# A nanobody on a blue copper protein: reading the interface one change at a time

The target is a blue (type 1) copper domain-containing protein from Paraburkholderia, a member of a family best known for carrying electrons. The binder is a nanobody, a single antibody domain that makes contact mainly through its CDR loops. Every structure and every binding effect described here is computed rather than measured, so experiments could tell a different story.

Target sequence: MSLTLVPSTIPAGPVEFTITNESRALKHEFMILPWSSASTALPYDQKAQQVNEARLGDLQGVEDLNPRETVTARLVLKPGRYIAFCNEPGHYRDAMRATLVVNAVK

Starting nanobody: QVQLVESGGGSVQAGGSLRLSCAASGSISSLKTVGWFRQAPGKEREGVAALRIPRGRKYYANSVKGRFTVSLDNAKNTVYLQMNSLKPEDTALYYCAANSSKHGFALQPGDYDYWGQGTQVTVSA

Folding the sequences together gives this model.
């Protein structure tokens, strides 16, 4: 199980995400937030098997991506590092996450 | 087709609380997200808090997390923004907004179709 960003490095500013759930069976979601340390794991709720969203700020998300569904969504991104992930139970720990690098534009 | 009417704005000293209300009417059965936005003089309109319907999933800007709470009263078709521990930097015109799609990001103003006229919140030091 994986989440893939193409490209994974982009310029800052308006971004259109085309988000596809390529699974035939599982529902997914696309959650994204600024996260400056790629080596630091997000706060995790072991009982719920999910990232603890109550401890996050600036979280954005596209929810309820059904099997084989594609959606587009737009976000204006400031420079920095971001983490994208699925927060369906168990999926974050099962590698449904990726880093996005957003570079400043002159 | 959807009307949104904000109320509850006003003036308060720093550390105080206010509760904003957003009454929705019209063709509201298709709404999927209701959000609160704010705009201070000389600044861009920014997302504050949003709520997905009917599941109730909530999104907050980092600047308000832990201080503001968005909630929904289904019986009254009214969304609330409870604002606690108010700061001078919370001074702004606060807008209620709604859309019929959950596939956009909840705190991005460009994804919202319906807007209220706004209610002023002023926080003095």
């Amino acid at each position: 199980m994986s989440l893939t960003l193409v490209p994974s490095t982009i310029p800052a500013g308006p971004v259109e995400f085309t988000i596809t759930n390529e699974s035939r069976a599982l529902k997914h979601e696309f959650m994204i937030l600024p996260w400056s340390s790629a080596s630091t794991a997000l706060p995790y709720d072991q009982k719920a098997q999910q990232v603890n969203e109550a401890r996050l700020g600036d979280l954005q998300g596209v929810e309820d991506l059904n099997p084989r569904e594609t959606v587009t969504a737009r976000l204006v991104l400031k420079p920095g590092r971001y983490i994208a992930f699925c927060n369906e139970p168990g999926h974050y720990r099962d590698a449904m996450r990726a880093t996005l690098v957003v570079n400043a534009v002159k | 087709q959807v009307q949104l009417v904000e109320s509850g704005g006003g003036s308060v000293q720093a550390g105080g609380s206010l509760r904003l209300s957003c009454a929705a009417s019209g063709s509201i059965s298709s709404l999927k997200t209701v959000g609160w936005f704010r705009q201070a003089p000389g600044k861009e309109r920014e997302g504050v808090a949003a709520l997905r319907i009917p599941r109730g999933r909530k999104y907050y800007a980092n600047s308000v997390k832990g201080r503001f709470t968005v909630s929904l009263d289904n019986a009254k078709n009214t969304v609330y923004l409870q604002m606690n521990s108010l700061k001078p930097e919370d001074t702004a015109l606060y807008y209620c907004a709604a859309n019929s799609s959950k596939h956009g990001f909840a705190l991005q103003p460009g994804d919202y179709d319906y807007w209220g006229q706004g209610t002023q919140v002023t926080v003095s030091a």

Residues are numbered sequentially along each chain shown, not by an antibody scheme.

In the starting model, the nanobody faces a target surface with two characters. One part is acidic, and the binder's CDR2 meets it with arginines: R52 pairs with target E63, R55 with D64, and R57 with E29, E53 and E63. Y59, also in CDR2, lies against M31, Q60 and G61 and hydrogen-bonds to E63. The other part is greasy. There, F105 of CDR3 sits among target residues F17, F30, I32, V62, A73 and L75. The framework residues N62 and K65 add contacts around target residues A54 to D58.

Each mutant below is compared with the template, the best-ranked design so far. A mutant that ranks higher becomes the new template with all its changes; otherwise the template stays as it is.

## 1. F105Y and Q108L

This mutant changes two CDR3 residues, F105Y and Q108L, and its predicted affinity is much lower than the template's. In the template, F105 is surrounded by the target's greasy patch, while Q108 rests on target L75. In the mutant, the model can't place either new side chain with confidence. Tyrosine's added hydroxyl is polar, which may suit those surroundings poorly, but the two changes can't be separated here.

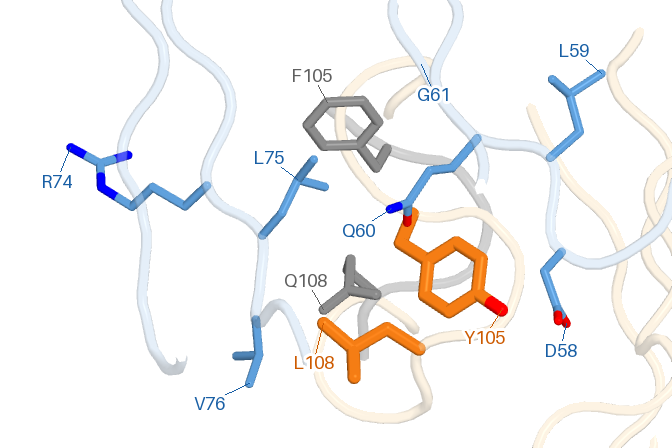
F105Y and Q108L near target residues Q60, G61, R74 and L75, with the old side chains in gray, the new ones in orange and the target's residues in blue. The close-ups each come from a single predicted structure, whose polar contacts are dashed; the text counts only contacts that most of the models share.

## 2. Y59K and F105Y

With Y59K in CDR2 and F105Y in CDR3, the mutant ranks far below the template. The binder also settles differently on the target. Y59 had touched M31, Q60 and G61 and hydrogen-bonded to E63; K59 keeps only a marginal contact with Q60. Y105 now meets M31 instead of the greasy patch. New salt bridges from R55 to E29 and from K65 to D58 don't make up the difference. The likely cost is the loss of aromatic contact, though the shifted pose blurs each change's share.

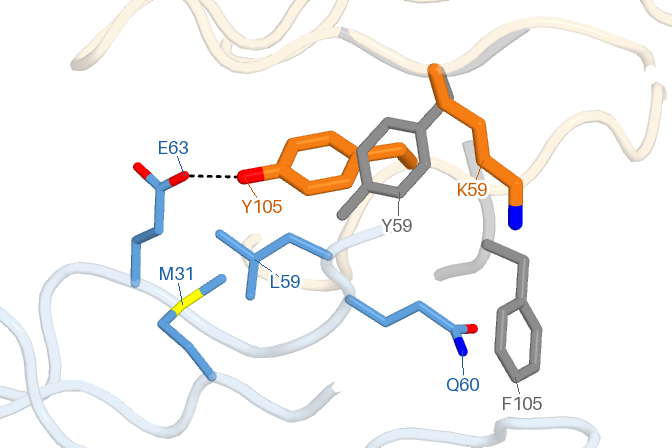
Y59K and F105Y near target residues M31, L59, Q60 and E63, with the old binder laid onto the new pose.

## 3. K32R and H103R

Here K32R in CDR1 joins H103R in CDR3, and predicted affinity is higher. Both arginines carry forward in the new template. Residue 32 has no steady contact with the target before or after. At 103, histidine only rested on target V71. R103 keeps that contact, adds a salt bridge with E69, and hydrogen-bonds to the backbone of E63 and D64. A full positive charge beside acidic residues plausibly helps, although K32R was not tested separately.

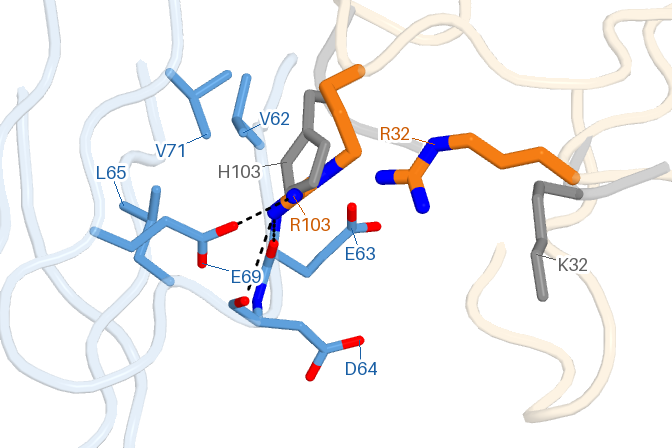
K32R and H103R near target residues E63, D64, E69 and V71.

## 4. I53T

I53T, a single change in CDR2, gives a mutant with lower predicted affinity. Neither the isoleucine nor the threonine makes steady contact with the target, and no other contact is seen to change. The interface therefore offers no explanation for the drop.

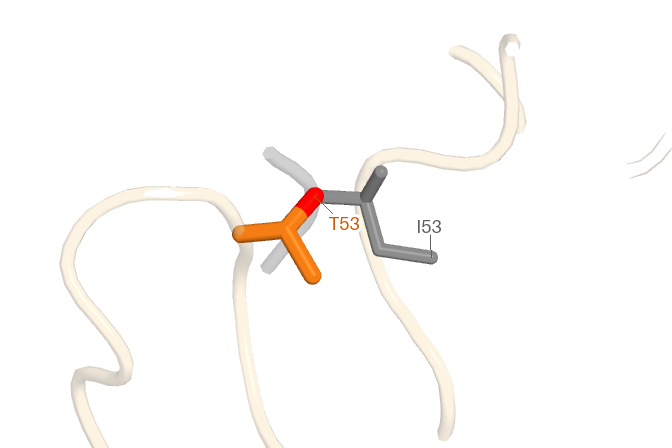
I53T in CDR2, with no target residue close enough to be drawn.

## 5. R103L and F105Q

Two CDR3 changes, R103L and F105Q, leave the mutant ranking far lower than the template. L103 loses the salt bridge with E69 and the hydrogen bonds to the backbone of E63 and D64, keeping only faint contact with G61 and T72. Q105 hydrogen-bonds to Q60 and touches L75, but leaves the rest of the greasy patch. The pose shifts as well, and Y59 loses M31 and Q60. The mutant gives up both a charge and an aromatic ring, and either loss could weaken predicted binding.

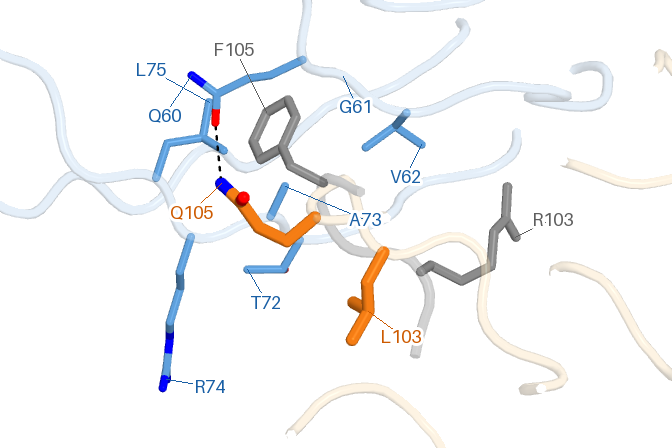
R103L and F105Q near target residues Q60, G61, V62, T72 and L75.

## 6. R32H and R52K

Combining R32H in CDR1 with R52K in CDR2 gives a mutant that ranks lower. Position 32 still has no steady target contact. K52 keeps its hydrogen bond to the backbone of G61 and its contact with E63, but the salt bridge with E63 is gone, even though lysine is also positively charged. Elsewhere, R103 loses its salt bridge with E69 and its hydrogen bonds to E63 and D64. Weaker pairing with the acidic surface is a reasonable inference, but not one that can be pinned on either change.

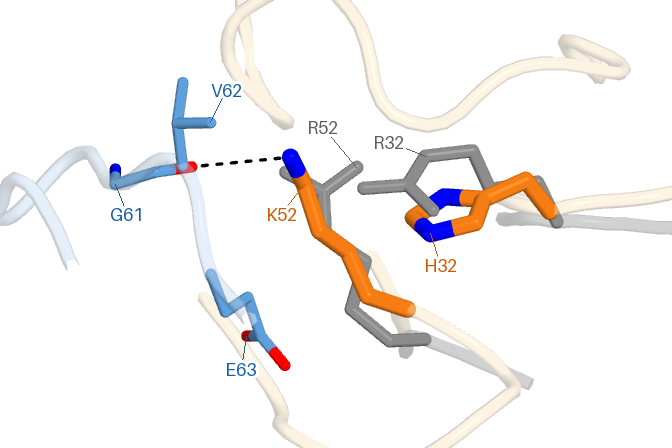
R32H and R52K, with target residues G61, V62 and E63 drawn.

## 7. R103L and A106L

R103L returns, this time alongside A106L, and predicted affinity is again much lower. L103 still rests on V71 but has none of arginine's polar contacts with E63, D64 and E69. L106 gains a hydrogen bond from its own backbone to Q60, where A106 had only grazed Q60 and G61. Y59 loses its contact with G61. Losing the positive charge at 103 may explain much of the fall, though A106L could contribute.

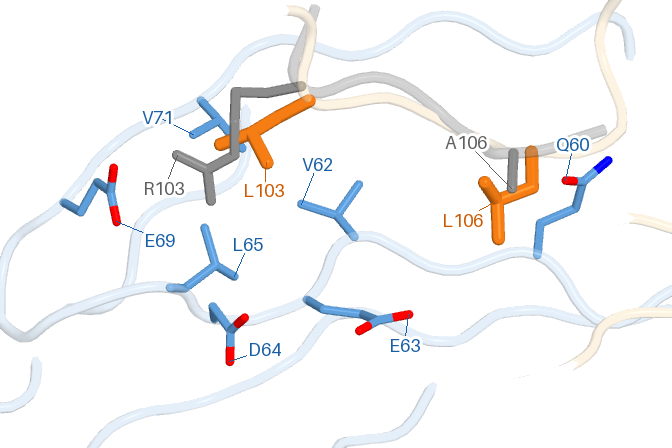
R103L and A106L near target residues Q60, E63, D64, E69 and V71.

## 8. A106F

For A106F, a lone change in CDR3, the mutant ranks lower than the template. That happens despite added contact: F106 lies against Q60, G61 and E63, and its backbone hydrogen-bonds to Q60. Meanwhile Y59 loses both Q60 and G61, and F105 loses I32. The bulky ring may be crowding Y59 off shared ground, so that new contact at one residue is paid for at another.

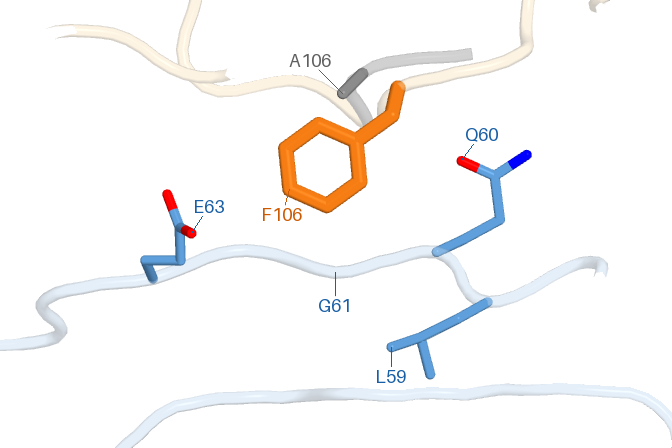
A106F near target residues L59, Q60, G61 and E63.

## 9. F105L

F105L is tested alone, and its predicted affinity is much lower. L105 still touches Q60, G61, A73 and L75, but it no longer reaches F17, F30, I32, V62 or R74. Y59 also loses G61. Leucine is greasy too, so hydrophobic character alone seems insufficient here; the larger aromatic side chain appears to matter.

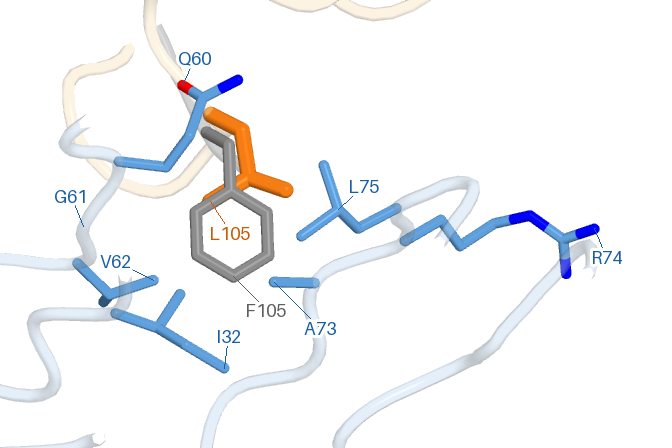
F105L near target residues I32, Q60, G61, V62, A73 and L75.

## 10. R57V

In CDR2, R57V on its own drops the mutant far below the template. R57 forms salt bridges with E29 and E53 and also touches M31 and E63. V57 keeps only a contact with E53. R55 picks up salt bridges with E29 and E88, yet Y59 loses M31 and G61. An uncharged valine can't pair with the glutamates, which probably accounts for much of the loss.

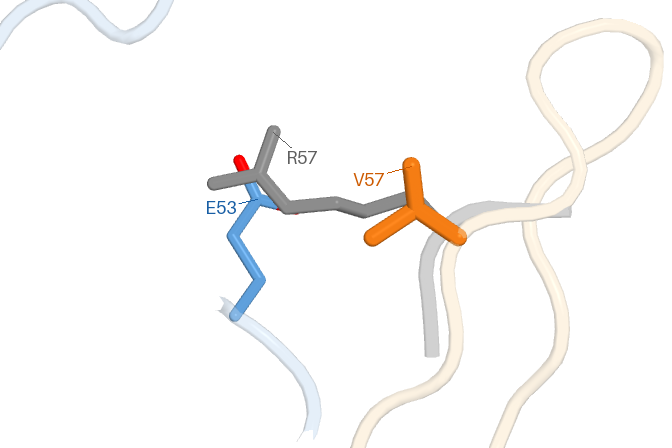
R57V near target residue E53, with the old binder laid onto the new pose.

## 11. D111K

The D111K mutant, changed only in CDR3, ranks about level with the template, which stays in place. D111 had only a slight contact with target R74, and K111 puts a like charge near it. R103 loses its hydrogen bond to the backbone of E63, while K102 gains a backbone-to-backbone one with the same residue. These small shifts may roughly cancel.

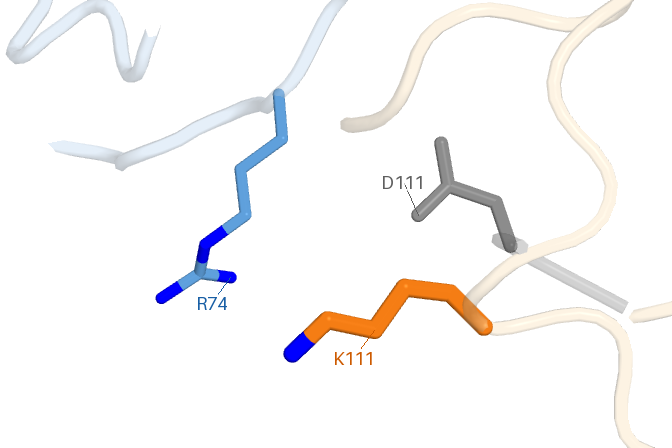
D111K near target residue R74.

## 12. R52H and Y59F

R52H and Y59F, both in CDR2, together lower the predicted affinity. H52 still hydrogen-bonds to E63, but the salt bridge and the hydrogen bond to the backbone of G61 disappear. F59 stays against L59 and Q60 of the target while losing M31, G61 and E63, including the hydrogen bond to E63. R55 gains salt bridges with E29 and E88. Phenylalanine has no hydroxyl with which to replace that lost bond, a likely part of the cost, but R52H changes at the same time.

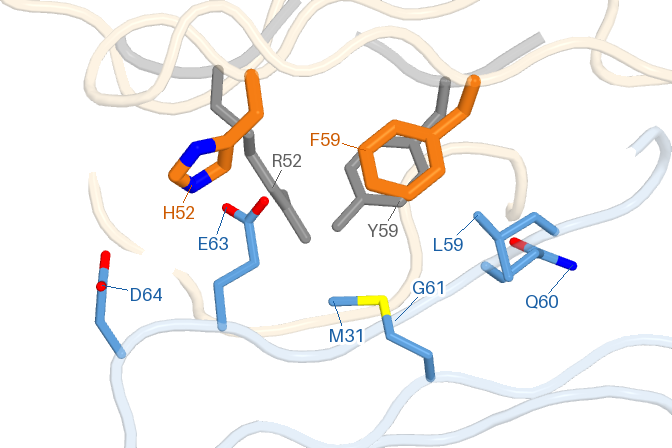
R52H and Y59F near target residues M31, L59, Q60, G61 and E63.

## 13. A106P

A106P, a single change in CDR3, produces a mutant with higher predicted affinity, and P106 enters the template. A106 had only grazed Q60 and G61, whereas P106 rests firmly against both. F105 loses I32, but Y59 keeps its contacts. Proline is nonpolar and somewhat larger than alanine, without phenylalanine's bulk, so it may fill this spot without crowding its neighbors.

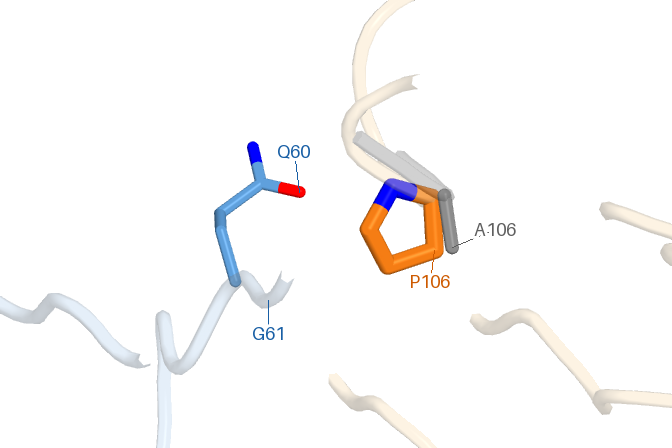
A106P near target residues Q60 and G61.

## 14. P106T and L107Q

Changing neighboring CDR3 residues, P106T and L107Q, makes the mutant rank far lower. T106 leaves Q60 and G61 for L75. L107 had touched Q60 and hydrogen-bonded to it through its backbone; Q107 has only slight contact with L59 and Q60. The disturbance spreads to CDR2, where R52 loses the backbone of G61 and Y59 loses M31 and Q60. Both changes swap a nonpolar side chain for a polar one, which may suit this stretch poorly, but their effects remain tangled.

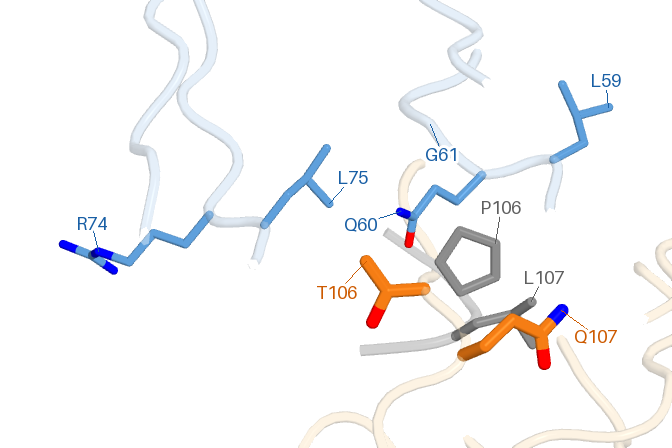
P106T and L107Q near target residues L59, Q60, G61 and L75.

## 15. K102N and Q108E

K102N and Q108E, both in CDR3, together raise the predicted affinity, and both join the template. N102 replaces lysine's salt bridge with D64 by a hydrogen bond to the same residue. E108 still rests on L75, as Q108 did. R55 gains a salt bridge with E63, which may help, but the contacts don't fully explain the gain or show which change matters more.

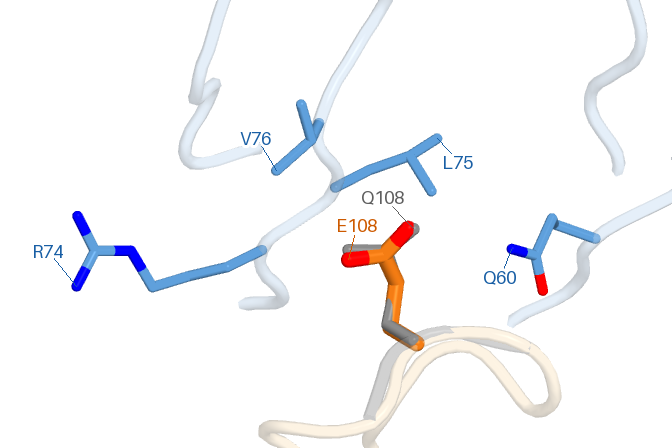
Q108E, from the mutant that also carries K102N, near target residues Q60, R74, L75 and V76.

## 16. F105T

With F105T alone, predicted affinity is much lower than the template's. T105 hydrogen-bonds to the backbone of R74 and touches L75, but gives up F17, F30, Q60, G61, V62 and A73. Y59 also loses G61, and R103 loses V71. A small, polar side chain can't cover the greasy patch as phenylalanine does, the likeliest reason for the fall.

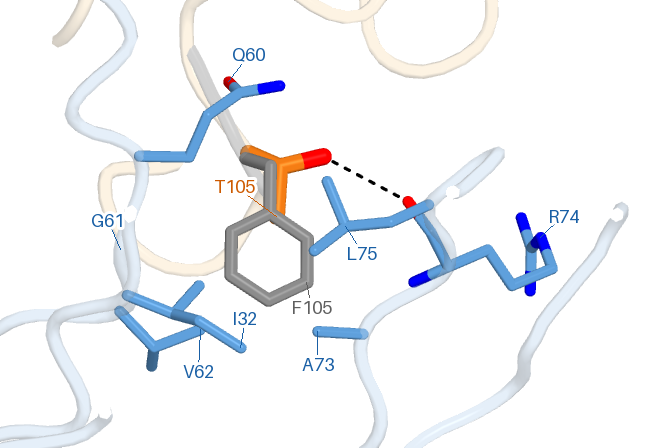
F105T near target residues Q60, G61, V62, A73, R74 and L75.

## The final design

The best-ranked design overall is the template that emerged from the K102N and Q108E mutant. It differs from the starting nanobody by K32R, K102N, H103R, A106P and Q108E, and its predicted affinity is far higher than the start's.

Final nanobody: QVQLVESGGGSVQAGGSLRLSCAASGSISSLRTVGWFRQAPGKEREGVAALRIPRGRKYYANSVKGRFTVSLDNAKNTVYLQMNSLKPEDTALYYCAANSSNRGFPLEPGDYDYWGQGTQVTVSA

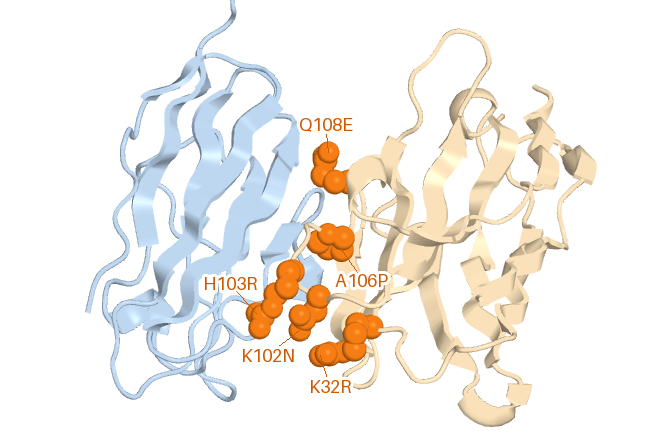
The whole final complex, with the target in pale blue, the binder in pale orange and the side chains that differ from the start as orange spheres.

## What this target wants from a binder

The predictions favor a binder that matches both characters of this surface: an aromatic side chain for the greasy patch and positive charge for the acidic rim.

Position 105 gives the clearest lesson. Phenylalanine is favored there, among target residues F17, F30, V62, A73 and L75. Leucine and threonine each rank far lower on their own, and tyrosine and glutamine do so alongside other changes. The advice is to avoid shrinking this side chain or making it polar.

Position 57 favors arginine, facing E29, E53 and E63; removing its charge is costly even as a single change. Arginine also looks favorable at 52, against E63, and at 103, near E69, though both were tested only in combinations. Tyrosine at 59 offers both an aromatic surface and a hydrogen bond to E63, and its replacements, likewise tested only in company, rank lower.

At 106, beside Q60 and G61, a compact nonpolar residue is favored: proline improves on alanine, while phenylalanine appears too bulky. Leucine at 107 seems worth keeping for its backbone bond to Q60, with the caution that it was changed only together with 106. Asparagine at 102 and glutamate at 108 are favored as a pair, not individually proven.

Two results call for modesty. I53 matters to the prediction without touching the target, and D111 tolerates a reversed charge with little effect. More contact isn't always better either: a new side chain helps only if its neighbors can keep their own hold on the target.